Researcher: The surface this binder covers lies on a thioredoxin family protein from the Acinetobacter calcoaceticus/baumannii complex, and consists largely of loops with adjoining pieces of helix and strand.

The target sequence is: MGLYISEPAQTKRTLTLYSSTVCSPCKTIKPILEKQMLGRVTEYHVLTIDPNNIEPEIKKQFEEAGVTQVPTLICKEDGKEVGRLSGYSGVRPLLDVLKAWEVI

The starting minibinder, 83 residues long, is: DNILRALQFFVFRFMMKYEDLYDKLKKKDPKLAKKFKKFYKKVIKEFEEAQKMEEDEMKKLFKKLMKEYKKIIKKVLKKIKKD

Structure prediction before any mutation:
Amino acid sequence: MGLYISEPAQTKRTLTLYSSTVCSPCKTIKPILEKQMLGRVTEYHVLTIDPNNIEPEIKKQFEEAGVTQVPTLICKEDGKEVGRLSGYSGVRPLLDVLKAWEVI
Amino acid sequence: DNILRALQFFVFRFMMKYEDLYDKLKKKDPKLAKKFKKFYKKVIKEFEEAQKMEEDEMKKLFKKLMKEYKKIIKKVLKKIKKD
Repeated sequence: MGLYISEPAQTKRTLTLYSSTVCSPCKTIKPILEKQMLGRVTEYHVLTIDPNNIEPEIKKQFEEAGVTQVPTLICKEDGKEVGRLSGYSGVRPLLDVLKAWEVI
Repeated sequence: DNILRALQFFVFRFMMKYEDLYDKLKKKDPKLAKKFKKFYKKVIKEFEEAQKMEEDEMKKLFKKLMKEYKKIIKKVLKKIKKD
């Protein structure tokens, strides 16, 4: 058997940052996450809402996720939420959470 | 700091409710809807500036915005609930 290390339909982990165009802490967290998630197996997505041009699709995704503040970071495994971090309290708490979720 | 977080939470919640309230209000009272839209845009603009302010100045702005919000949101909700 030629061993392919990956398996189809196996555990998929995603990390989604919920952000807005008028969020100062979001501007701080974005480059940190971009650097940390570069080249990782975990898919990294940023969902940005613009208070001056609210797209219905984006608003629906915020509502479905139950996001009540920005920044909010949600980790899912096979589509099921395994954790979230609301707000930004510095680099150390952020990195600790990313490590706990095994996305870095 | 606590005041920046409170301001961010207020603006985020207002933003998430705004379009639904505006759409309902526009059908019932277009003049008030225009005033409400103007206030919403003012809040977003002032929030962008407020994030750069010193804490004392930010507190004064937040208190002013909340006072204005309480007045206009009461009118908006009352109009939407009436037939």

How do they fit together?

Modeller: From binder helix 1, F12 rests against target F62 and V67 through V70, M15 against I49 and P51, M16 against K59 and E63, and E19 against I54. From helix 2, Y40 and I44 meet target P51, F47 and E48 meet V22, and Q51 hydrogen-bonds to the backbone of V22 and S24. All structures and effects of changes here are computed predictions, not measurements.

Researcher: Call the best design so far the template. Is binding worse or better with F47Y and Q51N?

Modeller: Worse, as predicted, so the starting design remains the template. Y47 still lies against target V22, but N51, while touching S24, loses the backbone hydrogen bonds. Asparagine is one carbon shorter than glutamine and may not reach, though the new hydroxyl at 47 could also contribute.

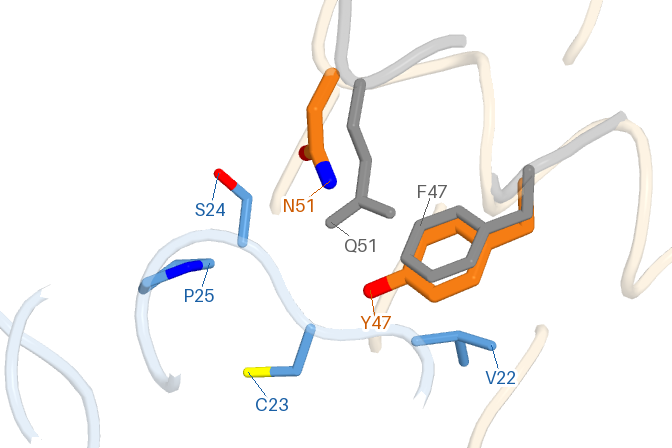
Q51N and F47Y beside target V22, C23, S24 and P25, with old side chains gray, new ones orange and target residues blue. The close-ups each come from a single predicted structure, whose polar contacts are dashed; the text follows the consensus of the predictions, so the two can differ.

Researcher: How do F9I, R13N and K82N alter recognition of the target?

Modeller: Predicted recognition improves, and this variant becomes the template. In helix 1, position 9 trades a glancing contact with target T68 for one with Q69, and N13 now brushes T68. Position 82, in a loop, has no lasting contact either way. Such faint shifts don't explain the gain.

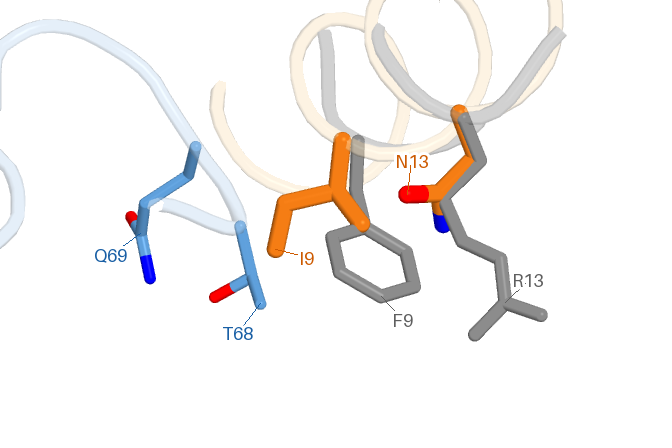
F9I and R13N near target T68 and Q69.

Researcher: Should the variant with I9F, M16S and F47D be considered a downgrade?

Modeller: Yes, a large predicted downgrade, with no reliable placement on the target. In the template, M16 lies along target K59 and E63, F47 covers V22, and I9 grazes Q69. Serine removes most of methionine's reach, and aspartate would put charge beside a nonpolar valine. Either could matter, as could restoring F9.

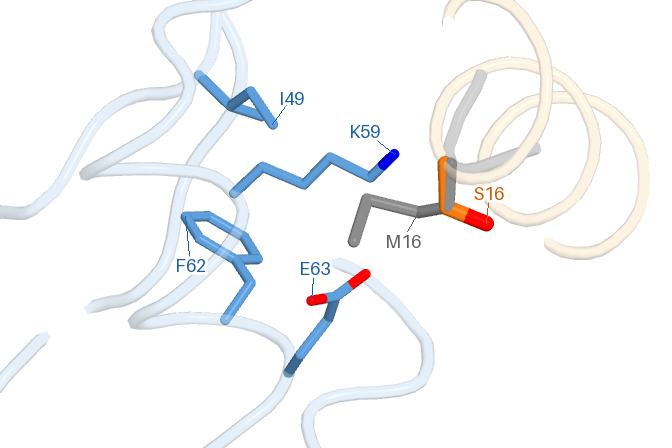
M16S, laid onto the earlier design's pose, with target I49, K59, F62 and E63.

Researcher: Is binding worse or better with I9A, E19G and Q51Y?

Modeller: It is expected to be worse. A9 and G19 lose touch with target Q69 and I54. Y51 spreads over target C23, S24 and P25 but gives up glutamine's hydrogen bonds. Binder I44 also replaces F47 against target V22, and binder Q8 loosens from P25. The ring's wider contact apparently cannot offset the combined losses.

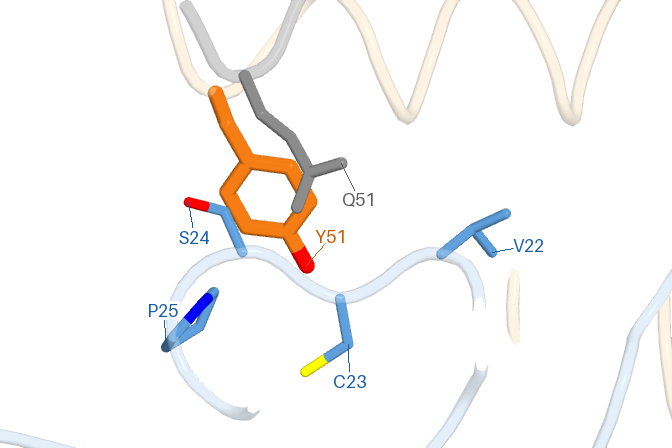
Q51Y beside target V22, C23, S24 and P25.

Researcher: What do D1S and L7F do to recognition?

Modeller: It improves in the prediction, and both join the template. Neither position has a stable target contact before or after, and binder Q8 loses its close fit against target P25, so the contacts leave this gain unexplained.

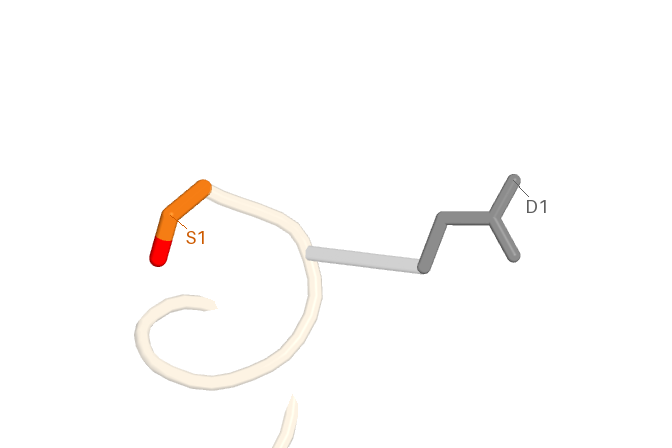
D1S, with the old binder laid onto the new pose and no target residue close enough to draw.

Researcher: Is the variant with Q8D and Y40W a step down from that template?

Modeller: Yes, a large predicted step down. W40 still meets target P51, but lacks the tyrosine hydroxyl and loses the hydrogen bond to that residue's backbone. D8, like Q8, skims target C23, P25 and V70, bringing charge to a mostly nonpolar patch. Both are plausible costs.

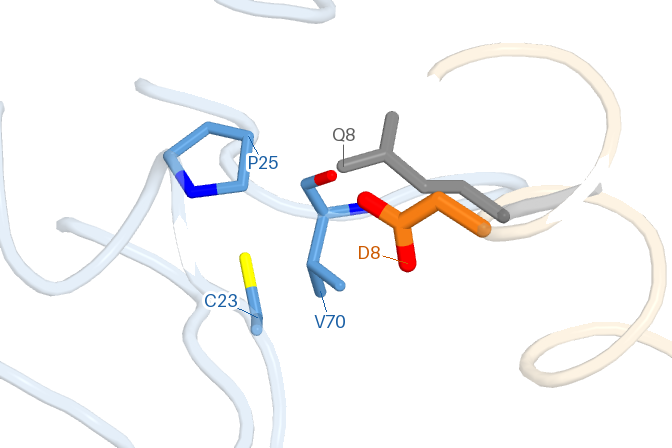
Q8D near target C23, P25 and V70.

Researcher: Does binding get worse or better with M15L and D20S?

Modeller: Far worse by prediction, with no dependable bound arrangement. The template's M15 spans target I49, P51 and I54, while D20 forms a salt bridge with target K59. Branched leucine may fit less well than flexible methionine, and serine cannot supply the charge.

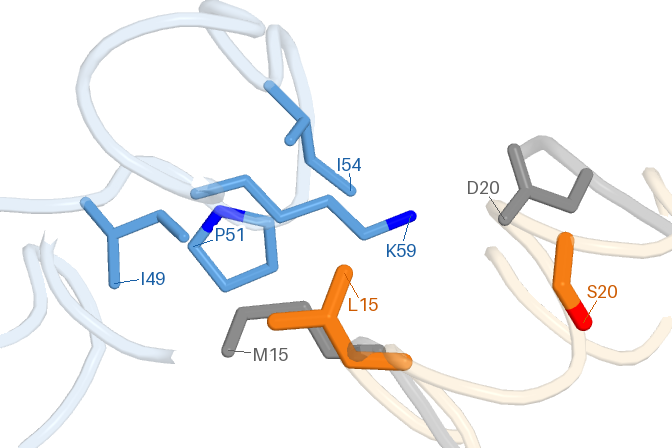
M15L and D20S, laid onto the earlier design's pose, with target I49, P51, I54 and K59.

Researcher: How do I3L and K52H affect recognition?

Modeller: Modelled recognition is about the same, so the template stays. Position 3 in helix 1 still makes no lasting contact. H52 in helix 2 gains a light touch on target S24, apparently too little to matter.

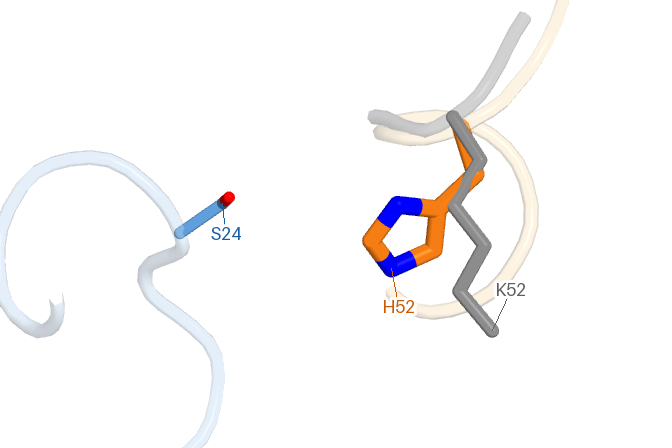
K52H near target S24.

Researcher: Would you call the variant with R5L and Q51I a downgrade?

Modeller: Yes, a severe one in the prediction. R5 hydrogen-bonds to target Q69, which L5 merely grazes. I51 stays against target S24 but cannot bond to the backbone there or at V22. Both changes replace hydrogen-bonding groups with hydrocarbon, suggesting that contact alone is insufficient at one or both sites.

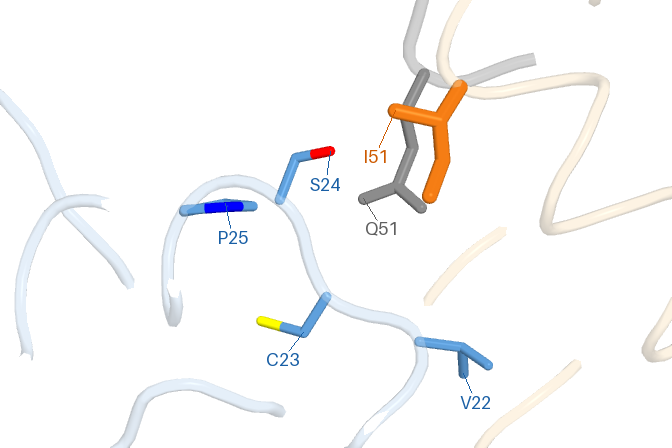
Q51I beside target V22, C23, S24 and P25.

Researcher: Is binding worse or better with M16F and I44W?

Modeller: Predicted binding is worse. F16 keeps methionine's contacts and adds target F62, while W44 keeps P51 and adds V22. However, binder F12 loses target V67 and Q69, and binder D20 loses its salt bridge to K59. The larger rings seem to gain their contacts at their neighbours' expense.

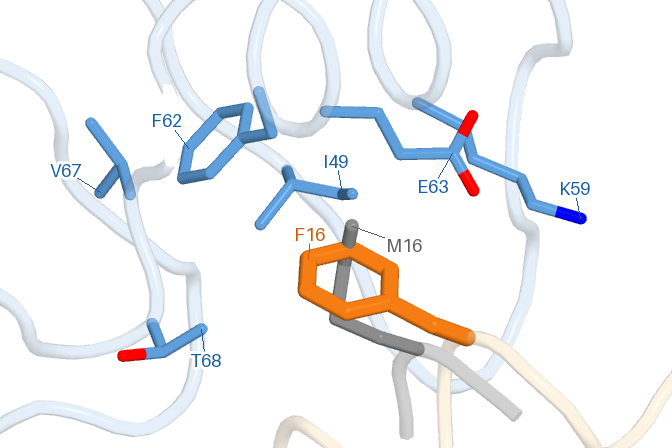
M16F among target I49, K59, F62, E63, V67 and T68.

Researcher: How does recognition respond to Q8Y and Q51R?

Modeller: It worsens sharply in the prediction, leaving no trustworthy pose. Binder Q8 sits at the edge of target C23, P25 and V70, where tyrosine might crowd. Arginine is longer than glutamine and charged, and may not reproduce the bonds to the backbone of target V22 and S24.

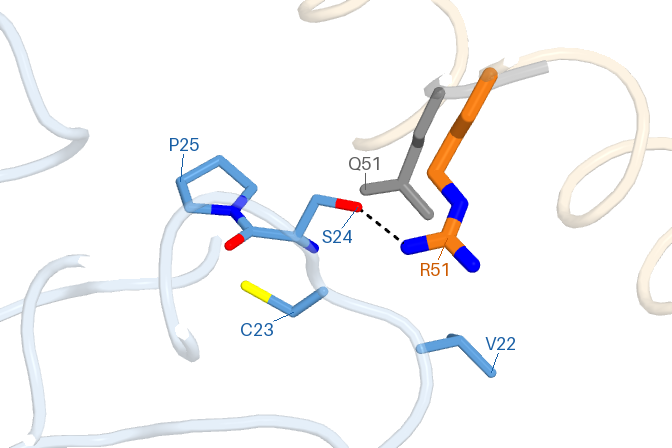
Q51R with target V22, C23, S24 and P25.

Researcher: Does the variant with N13G and E19V count as a downgrade?

Modeller: Yes, a predicted downgrade. G13 loses the faint contact with target T68, V19 still meets I54, and binder F12 slips off target Q69. Glycine and valine both have low helix propensity, so they may support helix 1 less well.

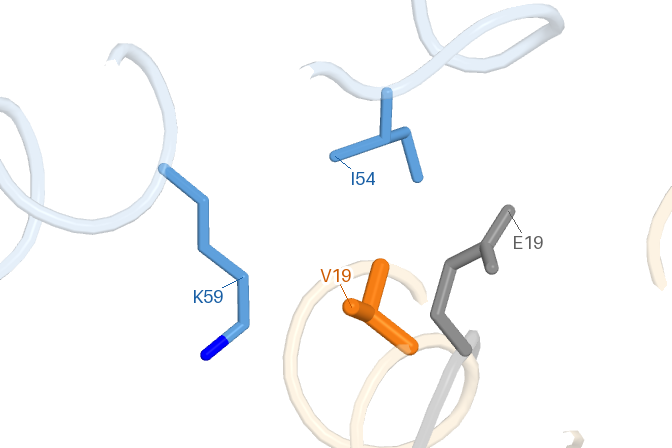
E19V beside target I54 and K59.

Researcher: Is binding worse or better with E19L and E57A?

Modeller: Better, as modelled, and both enter the template. L19 keeps the contact with target I54, while position 57 in helix 3 stays off the interface. Binder M16 gains target F62 and loses a backbone hydrogen bond with K59. Leucine offers I54 a nonpolar partner that is longer and more at home in a helix than valine, which may explain the gain, though A57 could share the credit.

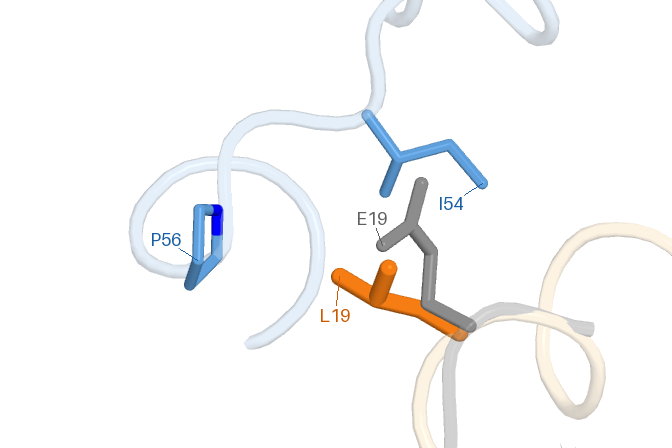
E19L beside target I54 and P56.

Researcher: How do F14L and D23N alter recognition?

Modeller: Predicted recognition is essentially unchanged, and neither is kept. Both sit in helix 1, but neither engages the target before or after, which may be why losing a ring and a charge is tolerated.

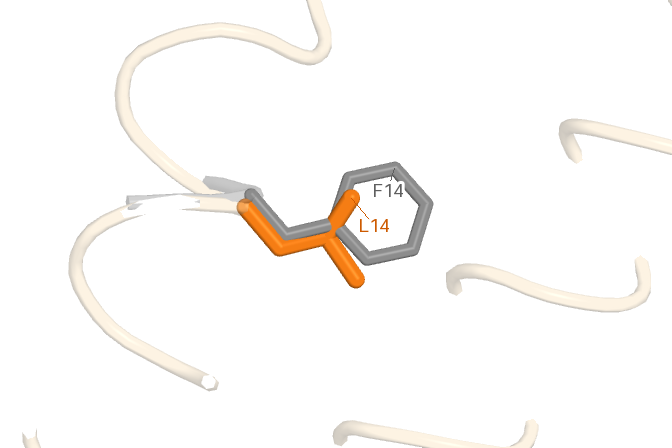
F14L, with no target residue close enough to draw.

Researcher: Should the variant with E54P and E55D be considered a downgrade?

Modeller: No, a lateral move in the prediction, so the template stands. These binder positions lie where a loop enters helix 3, without stable target contacts. The loop probably accommodates proline, and aspartate preserves the charge.

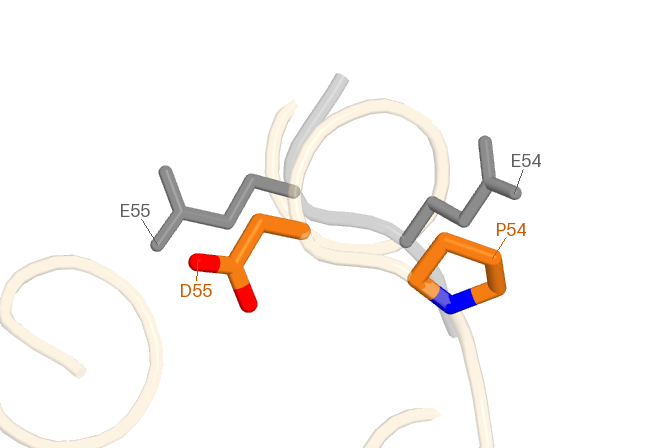
E54P and E55D, with no target residue near enough to show.

Researcher: Is binding worse or better with K42R and I80V?

Modeller: Neither; expected binding is about the same, and the template stays. These are conservative changes in helices 2 and 3, and neither the old nor the new side chains hold on to the target.

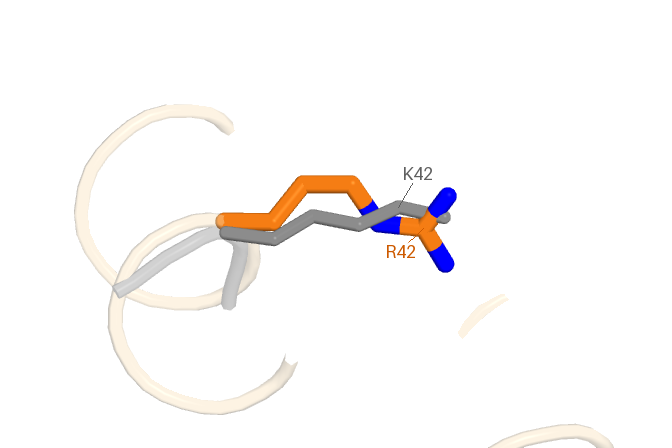
K42R, with no target residue within drawing distance.

Researcher: What happens to recognition with F14L, K63N and I80V?

Modeller: It holds roughly level in the prediction, and none is carried forward. All three positions remain outside the interface. Binder M16 loses its contact with target F62, suggesting that this particular contact is dispensable.

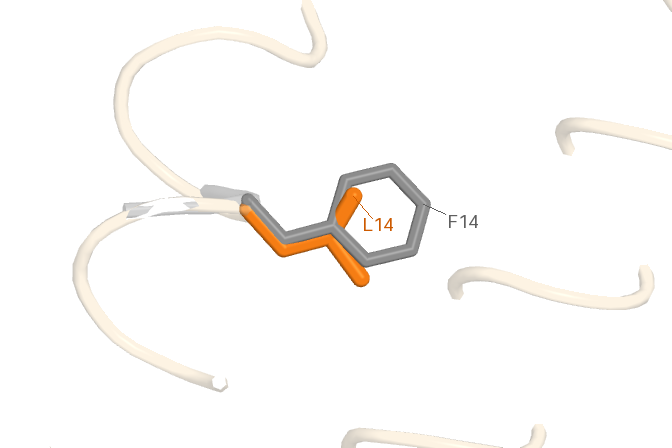
F14L, with no target residue near enough to show.

Researcher: Is the variant with R5V, Y18R and I44L a step down?

Modeller: Yes, a large predicted drop, with no convincing docked position. In the template, R5 hydrogen-bonds to target Q69, Y18 brushes I54, and I44 rests on P51. Valine's side chain cannot make that bond, arginine brings charge near a nonpolar residue, and leucine alters the shape offered to proline. Their effects cannot be separated.

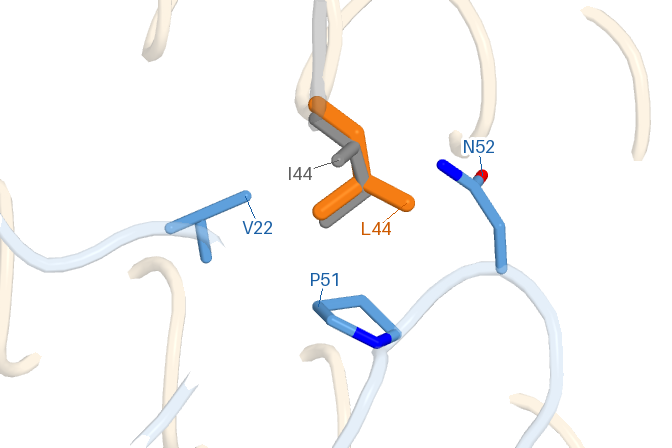
I44L with target V22, P51 and N52.

Researcher: Is binding worse or better with I9V and F47V?

Modeller: Computed binding is worse. Like the residues they replace, V9 and V47 sit against target Q69 and V22, but binder R5 loses its hydrogen bond to Q69. The smaller side chains may fill these sites less fully and let the binder shift.

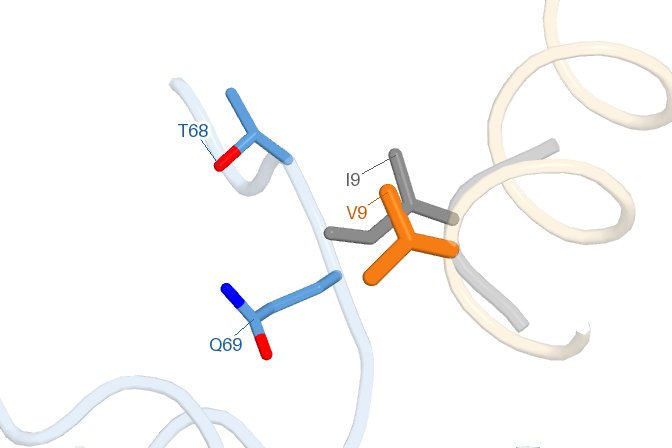
I9V near target T68 and Q69.

Researcher: Which design is best overall?

Modeller: The template carrying D1S, L7F, F9I, R13N, E19L, E57A and K82N. It is predicted to bind far better than the starting design, and its interface is modelled with confidence.

Its sequence is: SNILRAFQIFVFNFMMKYLDLYDKLKKKDPKLAKKFKKFYKKVIKEFEEAQKMEEDAMKKLFKKLMKEYKKIIKKVLKKIKND

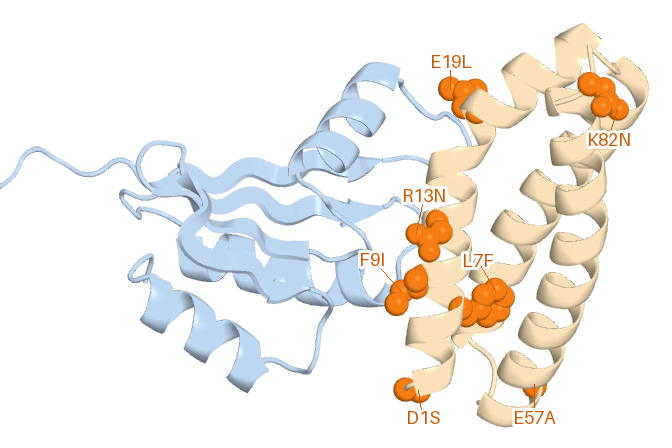
The whole final complex, with the target pale blue, the binder pale orange and side chains that differ from the start as orange spheres.

Researcher: What does this target want from a binder?

Modeller: The predictions favor a closely fitted nonpolar face. On helix 1, aromatic F12 covers target F62 and V67 through V70, although no variant tests it. Flexible M15 and M16 reach the target patches around P51 and K59, L19 suits target I54, and I9 lies against Q69. On helix 2, I44 meets target P51, while F47 and E48 cover V22.

They also favor precise polar partners around that face: Q51 for the target backbone at V22 and S24, Y40 for the backbone at P51, R5 for Q69, and acidic D20 for K59. Every variant replacing one of these fares worse, though always alongside other changes.

Changes away from the interface are often neutral, and occasionally help without a visible reason. Within it, the predictions argue against removing those polar groups, shrinking the nonpolar side chains, placing charge against nonpolar patches, putting glycine in helix 1, or adding large rings that disturb neighbouring contacts.